Substitutions in a nanobody designed against elongation factor 1-beta

The target was elongation factor 1-beta from Thermoprotei, possibly a single domain of it.

Target sequence: MADVVAIVKIYPSEDVSDMESLILRISESLPNTYRIIANETIEIAYGYKALLLHIRFPENTEGGTEELESKILSVTGVSSVEIEAVSRVL

Starting nanobody (VHH), numbered sequentially along the chain: EVQLVESGGGLVQPGGSLRLSCAASGFTSVSFHLIGWVRRAPGKGEELVAYIITEVGYTDYADSVKGRFTISADISKNTAYLQMNSLRVEDTAVYYCAKNEMSPHDSDPHWGQGTLVTVSS

Predicted structure:
């Protein structure tokens, strides 16, 4: 019925130099029920940045964020994935 | 204490315009603010009209209002606005401002008291 928005923090592997290419690979890995609605990069150490994605998907998605996390973790160049926040769209 | 104060409702003729405001106060630091408008019309349930995620500027609208309503926010004033143009009789409703905090913990939305919009000839 309603959607949720998750903020997903993605730690790229050390050999990733192109965040836009990584975002495209992530987008291609996700079923079409997920929409990447915004992206940001944040610096977590000198010379190392993490990717912050805002992803909208149906509230009734089986397993909550489990599929989202699994799909993103499987992408070449992704070292780890954390869910920073989730909110129901009003 | 968290407060949402709506203003801007009233009586308007079909085809007219109104601008609703929702001033928020008492919120602590959160990474993301999801704020929007929900309306309740006689004989209908709640309808999510529009919302904005203020940190990233993402907006979405109910199909019934696309092209006529515009949601916006002024972060420096902690205020959201709903510009309602080309109003129709079916837009008559009580409009509630609602706000969710994006956090690791699921929380209920905060709601305003509502403001009545009446569209009538």
């Amino acid at each position: 019925m309603a959607d949720v928005v998750a903020i997903v923090k993605i730690y790229p592997s050390e050999d990733v130099s192109d965040m836009e290419s990584l975002i495209l690979r992530i987008s291609e890995s996700l079923p079409n029920t997920y929409r990447i609605i915004a992206n940001e990069t944040i610096e977590i150490a000198y010379g190392y940045k993490a990717l912050l994605l805002h992803i909208r998907f149906p509230e009734n998605t089986e397993g909550g964020t489990e599929e989202l996390e699994s799909k993103i973790l499987s992408v070449t160049g992704v070292s780890s994935v954390e869910i920073e926040a989730v909110s129901r769209v009003l | 204490e968290v407060q949402l104060v709506e203003s801007g409702g009233g009586l308007v003729q079909p085809g007219g315009s109104l601008r609703l405001s929702c001033a928020a106060s008492g919120f602590t630091s959160v990474s993301f603010h999801l704020i929007g408008w929900v309306r309740r019309a006689p004989g209908k349930g709640e309808e999510l009209v529009a919302y904005i995620i203020t940190e990233v500027g993402y907006t979405d609208y109910a199909d019934s209002v696309k092209g006529r309503f515009t949601i916006s926010a002024d972060i420096s004033k902690n205020t959201a606005y709903l510009q309602m143009n080309s109003l129709r009789v079916e837009d008559t409703a009580v409009y509630y401002c609602a706000k969710n905090e994006m956090s690791p913990h699921d929380s209920d939305p905060h709601w305003g008291q509502g403001t009545l919009v009446t569209v009538s000839s």

None of these nanobodies was made or assayed; all structures and effects on binding were predicted.

Design 1 carried M102Q in the nanobody's CDR3 and ranked lower than the starting design. Glutamine put a polar amide in place of a hydrophobic side chain of similar length. Neither nanobody could be placed reliably on the target, so the predicted loss could not be traced to any contact.

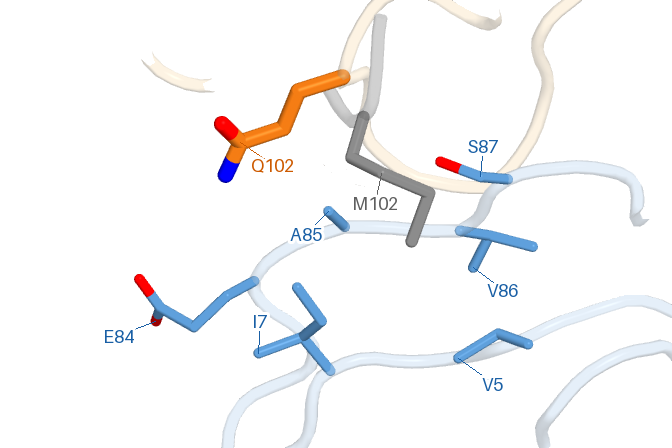
M102Q with target V5, I7 and E84 to S87, showing the old side chain in gray, the new one in orange and the target's residues in blue. Here and below, any dashes link polar atoms that lie close in one sampled model; only those that persist from model to model count as bonds in the text.

Design 2 combined I35Y in CDR1 with M102I and was predicted to destabilize the complex. The first substitution introduced a larger, aromatic side chain, and the second a shorter, branched one that remained hydrophobic. The binding mode was still uncertain, and the two effects could not be separated.

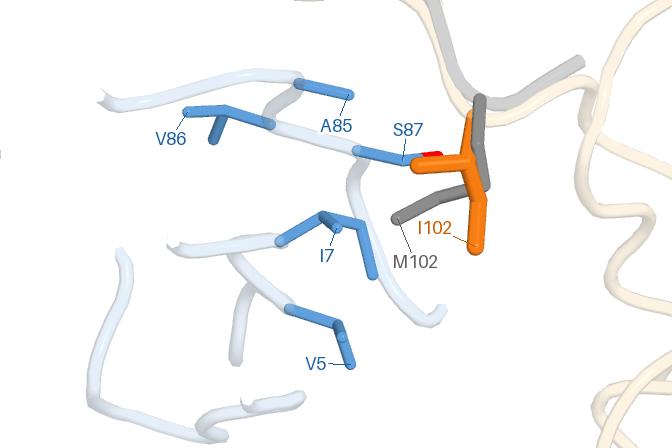
M102I with target V5, I7, A85, V86 and S87.

Design 3, A98Y/E101H, gave a predicted loss against the starting design. Both substitutions added rings to CDR3, one replacing a methyl group and the other a negatively charged side chain. The models were too uncertain to show whether bulk or charge mattered.

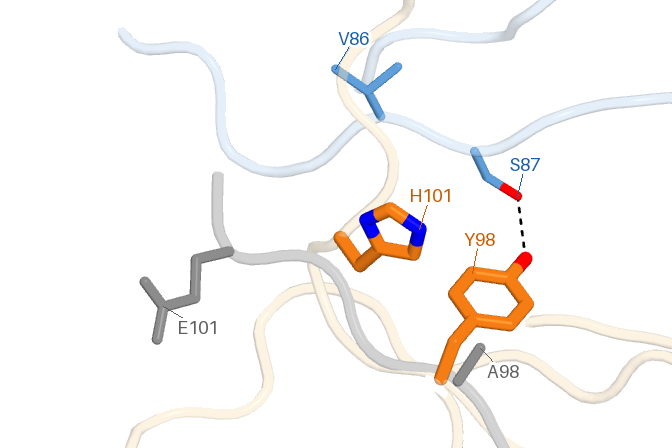
A98Y/E101H with target V86 and S87, with the old nanobody superimposed on the new pose.

In design 4, N100W/M102F/S103G, the modelled interface deteriorated. CDR3 acquired two large aromatic residues and a glycine, which generally gives the backbone more freedom. The added hydrophobic surface did not yield a well-defined complex, and no single substitution could be blamed.

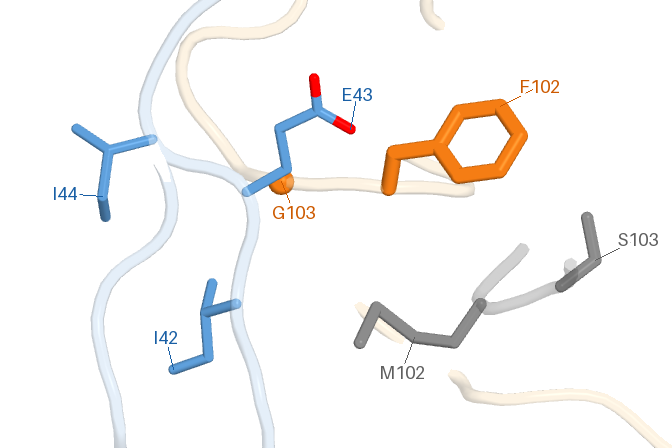
M102F/S103G with target I42, E43 and I44, with the old nanobody superimposed on the new pose.

Design 5 paired T54P in CDR2 with N100E in CDR3 and ranked below the starting design. Proline restricted the backbone of one loop, while glutamate added a negative charge to another that already held several acidic residues. There were no dependable contacts to explain the result.

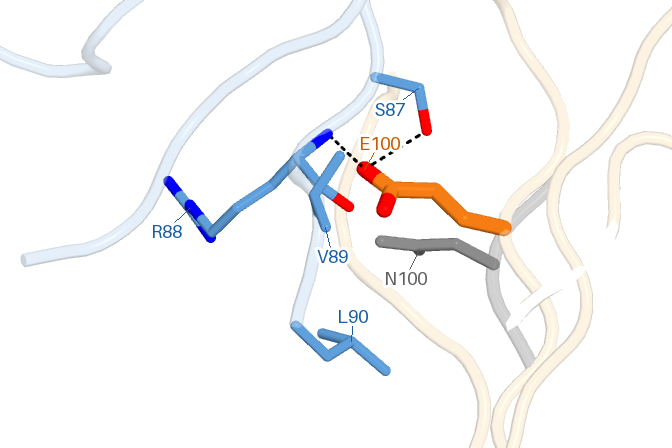
N100E with target S87, R88, V89 and L90.

Design 6, L34Q/Y51L/Y58R, was predicted to destabilize the complex. It made a hydrophobic CDR1 position polar and exchanged two CDR2 tyrosines for an aliphatic residue and a positively charged one. Losing the aromatic rings may have been costly, but the nanobody's orientation remained unresolved.

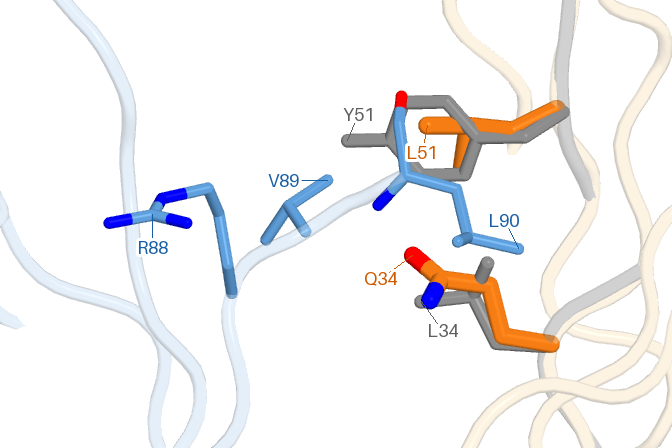
L34Q/Y51L with target R88, V89 and L90, with the old nanobody superimposed on the new pose.

Design 7 made the single CDR2 substitution I53W and ranked lower. The indole ring may have been too bulky for the space that isoleucine occupied, although neither model was reliable enough to establish a clash.

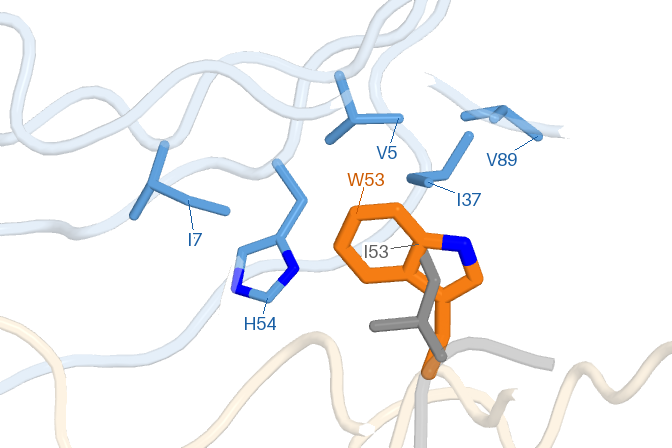
I53W with target V5, I7, I37, H54 and V89.

With Y51F/N100Y/E101S, design 8 produced a predicted loss. Position 51 kept its ring but lost its hydroxyl, and CDR3 gained an aromatic residue and shed a negative charge. With no settled position on the target, the cause stayed unknown.

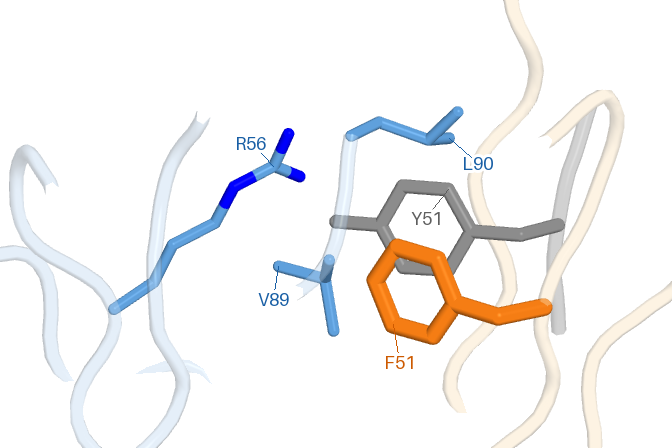
Y51F with target R56, V89 and L90.

Design 9 changed the same positions as Y51L/N100Y/E101R, and the modelled interface deteriorated relative to the start. Here the ring at 51 was removed and the charge at 101 reversed, again without a trustworthy binding mode. All three designs that replaced E101 had ranked lower, but each carried other substitutions as well.

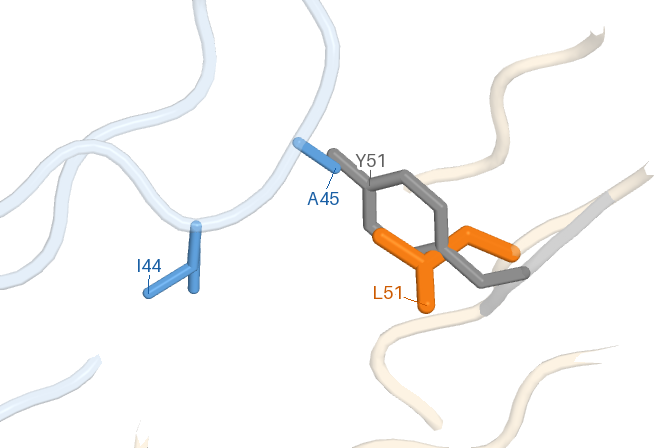
Y51L with target I44 and A45, with the old nanobody superimposed on the new pose.

Design 10, M102L, ranked lower, leaving the starting nanobody as the best design so far. Leucine is hydrophobic and close to methionine in size, but branched and less flexible. Contacts could not be assigned, yet the result suggested that hydrophobicity alone was not enough at this position.

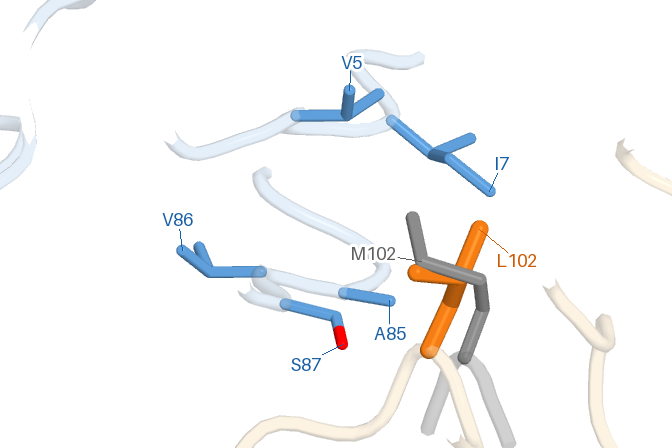
M102L with target V5, I7, A85, V86 and S87.

Design 11 introduced F32Y/D106P and was predicted to stabilize the complex. For the first time, the nanobody took up a well-defined position, against the target's β-strands. Y32 in CDR1 lay against target I7, E40 and H54 and formed a hydrogen bond with E40, which the side chain of phenylalanine, lacking the hydroxyl, could not have made. P106 in CDR3 only grazed target V86, so any benefit from it may have come from stiffening the loop or removing a charge. Neither substitution was tried alone, and both were carried forward in the new best design so far.

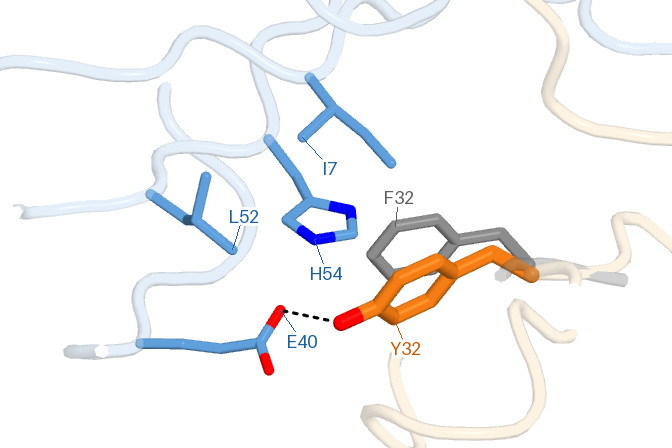
F32Y with target I7, E40, L52 and H54.

Design 12 added L34K/K99V to design 11 and gave a large predicted loss. Nanobody L34 had rested against target S87, while K99 in CDR3 had made only marginal contact with target L90. After the substitutions, the complex could no longer be modelled with confidence. Burying a charged lysine where leucine had packed was a plausible cause, although valine at 99 could also have disturbed the base of CDR3.

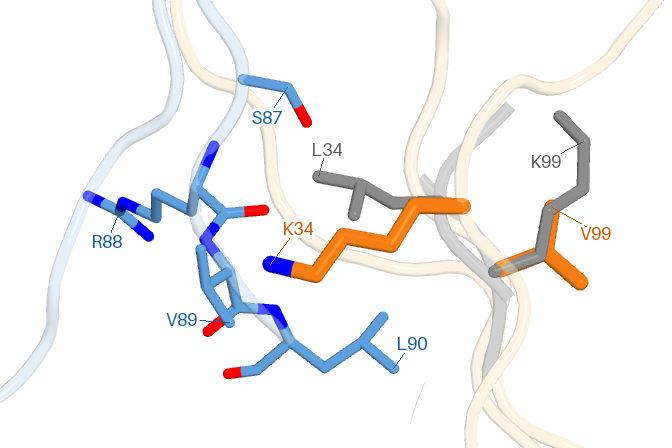
L34K/K99V with target S87 to L90, with the variant superimposed on the earlier design's pose.

Design 13, Y32F/N100R, ranked lower than design 11. In the parent, Y32 had contacted target I7, E40 and H54, with a hydrogen bond to E40, and N100 had formed a hydrogen bond with target S87. The variant removed the hydroxyl from the first residue and replaced the second with a long, charged side chain, and its placement became uncertain. This was consistent with a role for the tyrosine hydroxyl, but the arginine could equally have been responsible.

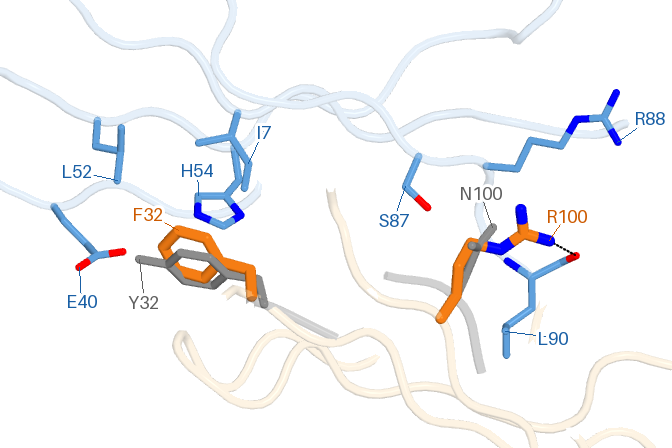
Y32F/N100R with target I7, E40, L52, H54, S87, R88 and L90.

In design 14, L34I/Y51W/M102F was added to design 11, and the modelled interface improved greatly. Whereas L34 had packed against target S87, I34 also reached the hydrophobic target residues V89 and L90. W51 kept the contacts that tyrosine had made with target R56 and V89 but lost the hydrogen bond to R56, which formed one with nanobody Y58 instead. F102 covered the same target residues as methionine had: V5, I7, A85, V86 and S87. Elsewhere, nanobody V56 lost contact with target H54, and N100 lost its hydrogen bond to target S87. Better-fitting nonpolar surfaces may have outweighed these losses, although this design alone could not divide the credit. It became the best design so far, with all three substitutions retained.

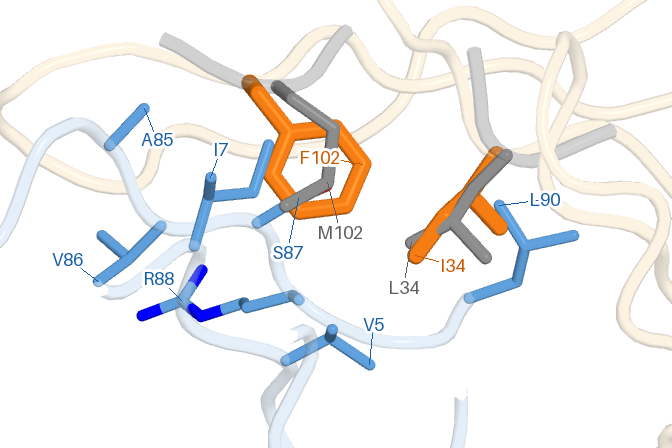
L34I/M102F with target V5, I7, A85 to R88 and L90.

Design 15 made the single reversion F102M in design 14 and was predicted to destabilize the complex. Methionine still touched target V5, I7 and S87 but no longer reached A85 or V86, and nanobody P106 also lost its contact with V86. The hydrogen bond from N100 to target S87 returned without making up the difference. This comparison isolated a contribution from F102, probably because its broad, rigid ring covered this largely nonpolar patch more fully than a flexible chain. Phenylalanine was kept.

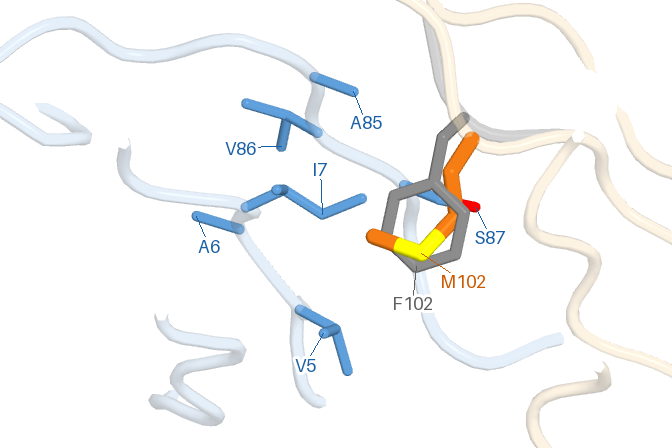
F102M with target V5, A6, I7, A85, V86 and S87.

Design 16 added T54P to design 14 and gave a predicted gain. Neither threonine nor proline at this CDR2 position made a persistent contact with the target, and the neighbouring I53 lost its contact with target V5, so the contacts did not explain the improvement. Proline may have held the loop in a suitable conformation. The same substitution had been part of a predicted loss in design 5, so any such benefit either depended on the later substitutions or had been masked by N100E.

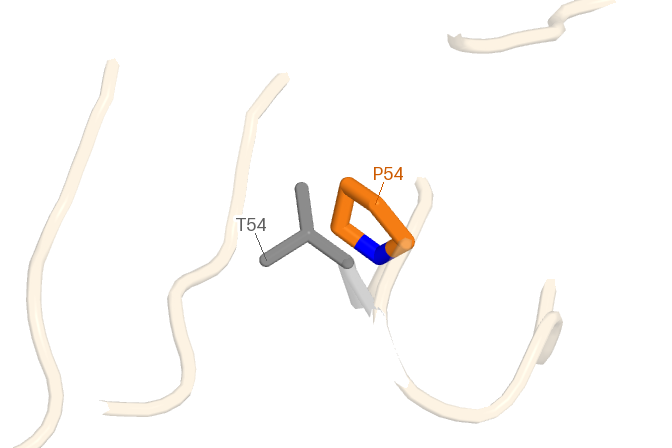
T54P, with no target residue near enough to be drawn.

Design 16 was the best overall. It carried F32Y/L34I/Y51W/T54P/M102F/D106P, ranked far higher than the starting design and had a confidently predicted interface.

Final nanobody sequence: EVQLVESGGGLVQPGGSLRLSCAASGFTSVSYHIIGWVRRAPGKGEELVAWIIPEVGYTDYADSVKGRFTISADISKNTAYLQMNSLRVEDTAVYYCAKNEFSPHPSDPHWGQGTLVTVSS

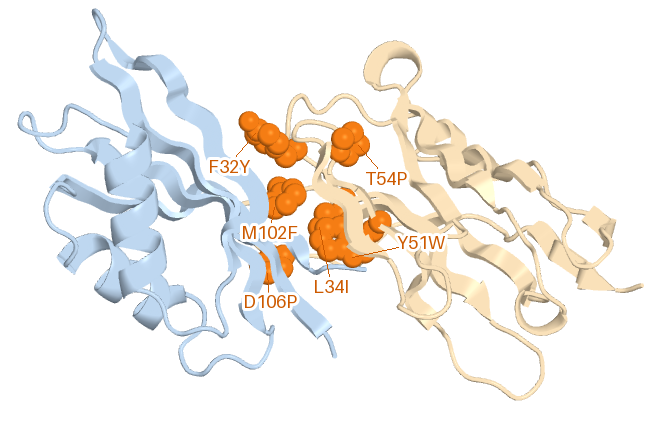
The whole final complex, with the target in pale blue, the nanobody in pale orange and the side chains that differ from the start as orange spheres.

Taken together, the predictions favored a binder that laid aromatic side chains across the target's β-strands. The best-supported choice was phenylalanine at 102, which covered target V5, I7 and A85 to S87 and outranked methionine in a direct comparison. Tyrosine at 32 offered both a ring for target I7 and H54 and a hydroxyl for E40, while tryptophan at 51 presented a broad face to target R56 and V89. The target's hydrophobic end was met by nonpolar residues, with nanobody I34 against V89 and L90, and nanobody A98, P109 and framework L48 also around L90. Y32, I34 and W51 were supported only in combination with other substitutions.

Polar partners complemented this packing in the favored model. Nanobody D60 and D108 formed salt bridges with target R56 and R88, respectively, and Y58 formed a hydrogen bond with R56 while resting on target I37, next to the contact between nanobody V56 and target A38. N100 bonded to the backbone of target R88, and the backbone of S103 paired with that of target V86. Proline was favored at 54, away from direct contact, and accommodated at 106, beside target V86.

The predictions disfavored glutamine or leucine at 102 and tryptophan at 53, although these were tried only in the poorly defined starting complex. They also argued against a charge at 34 combined with valine at 99, and against losing the hydroxyl at 32 while placing arginine at 100, since each pair cost the model its defined binding mode.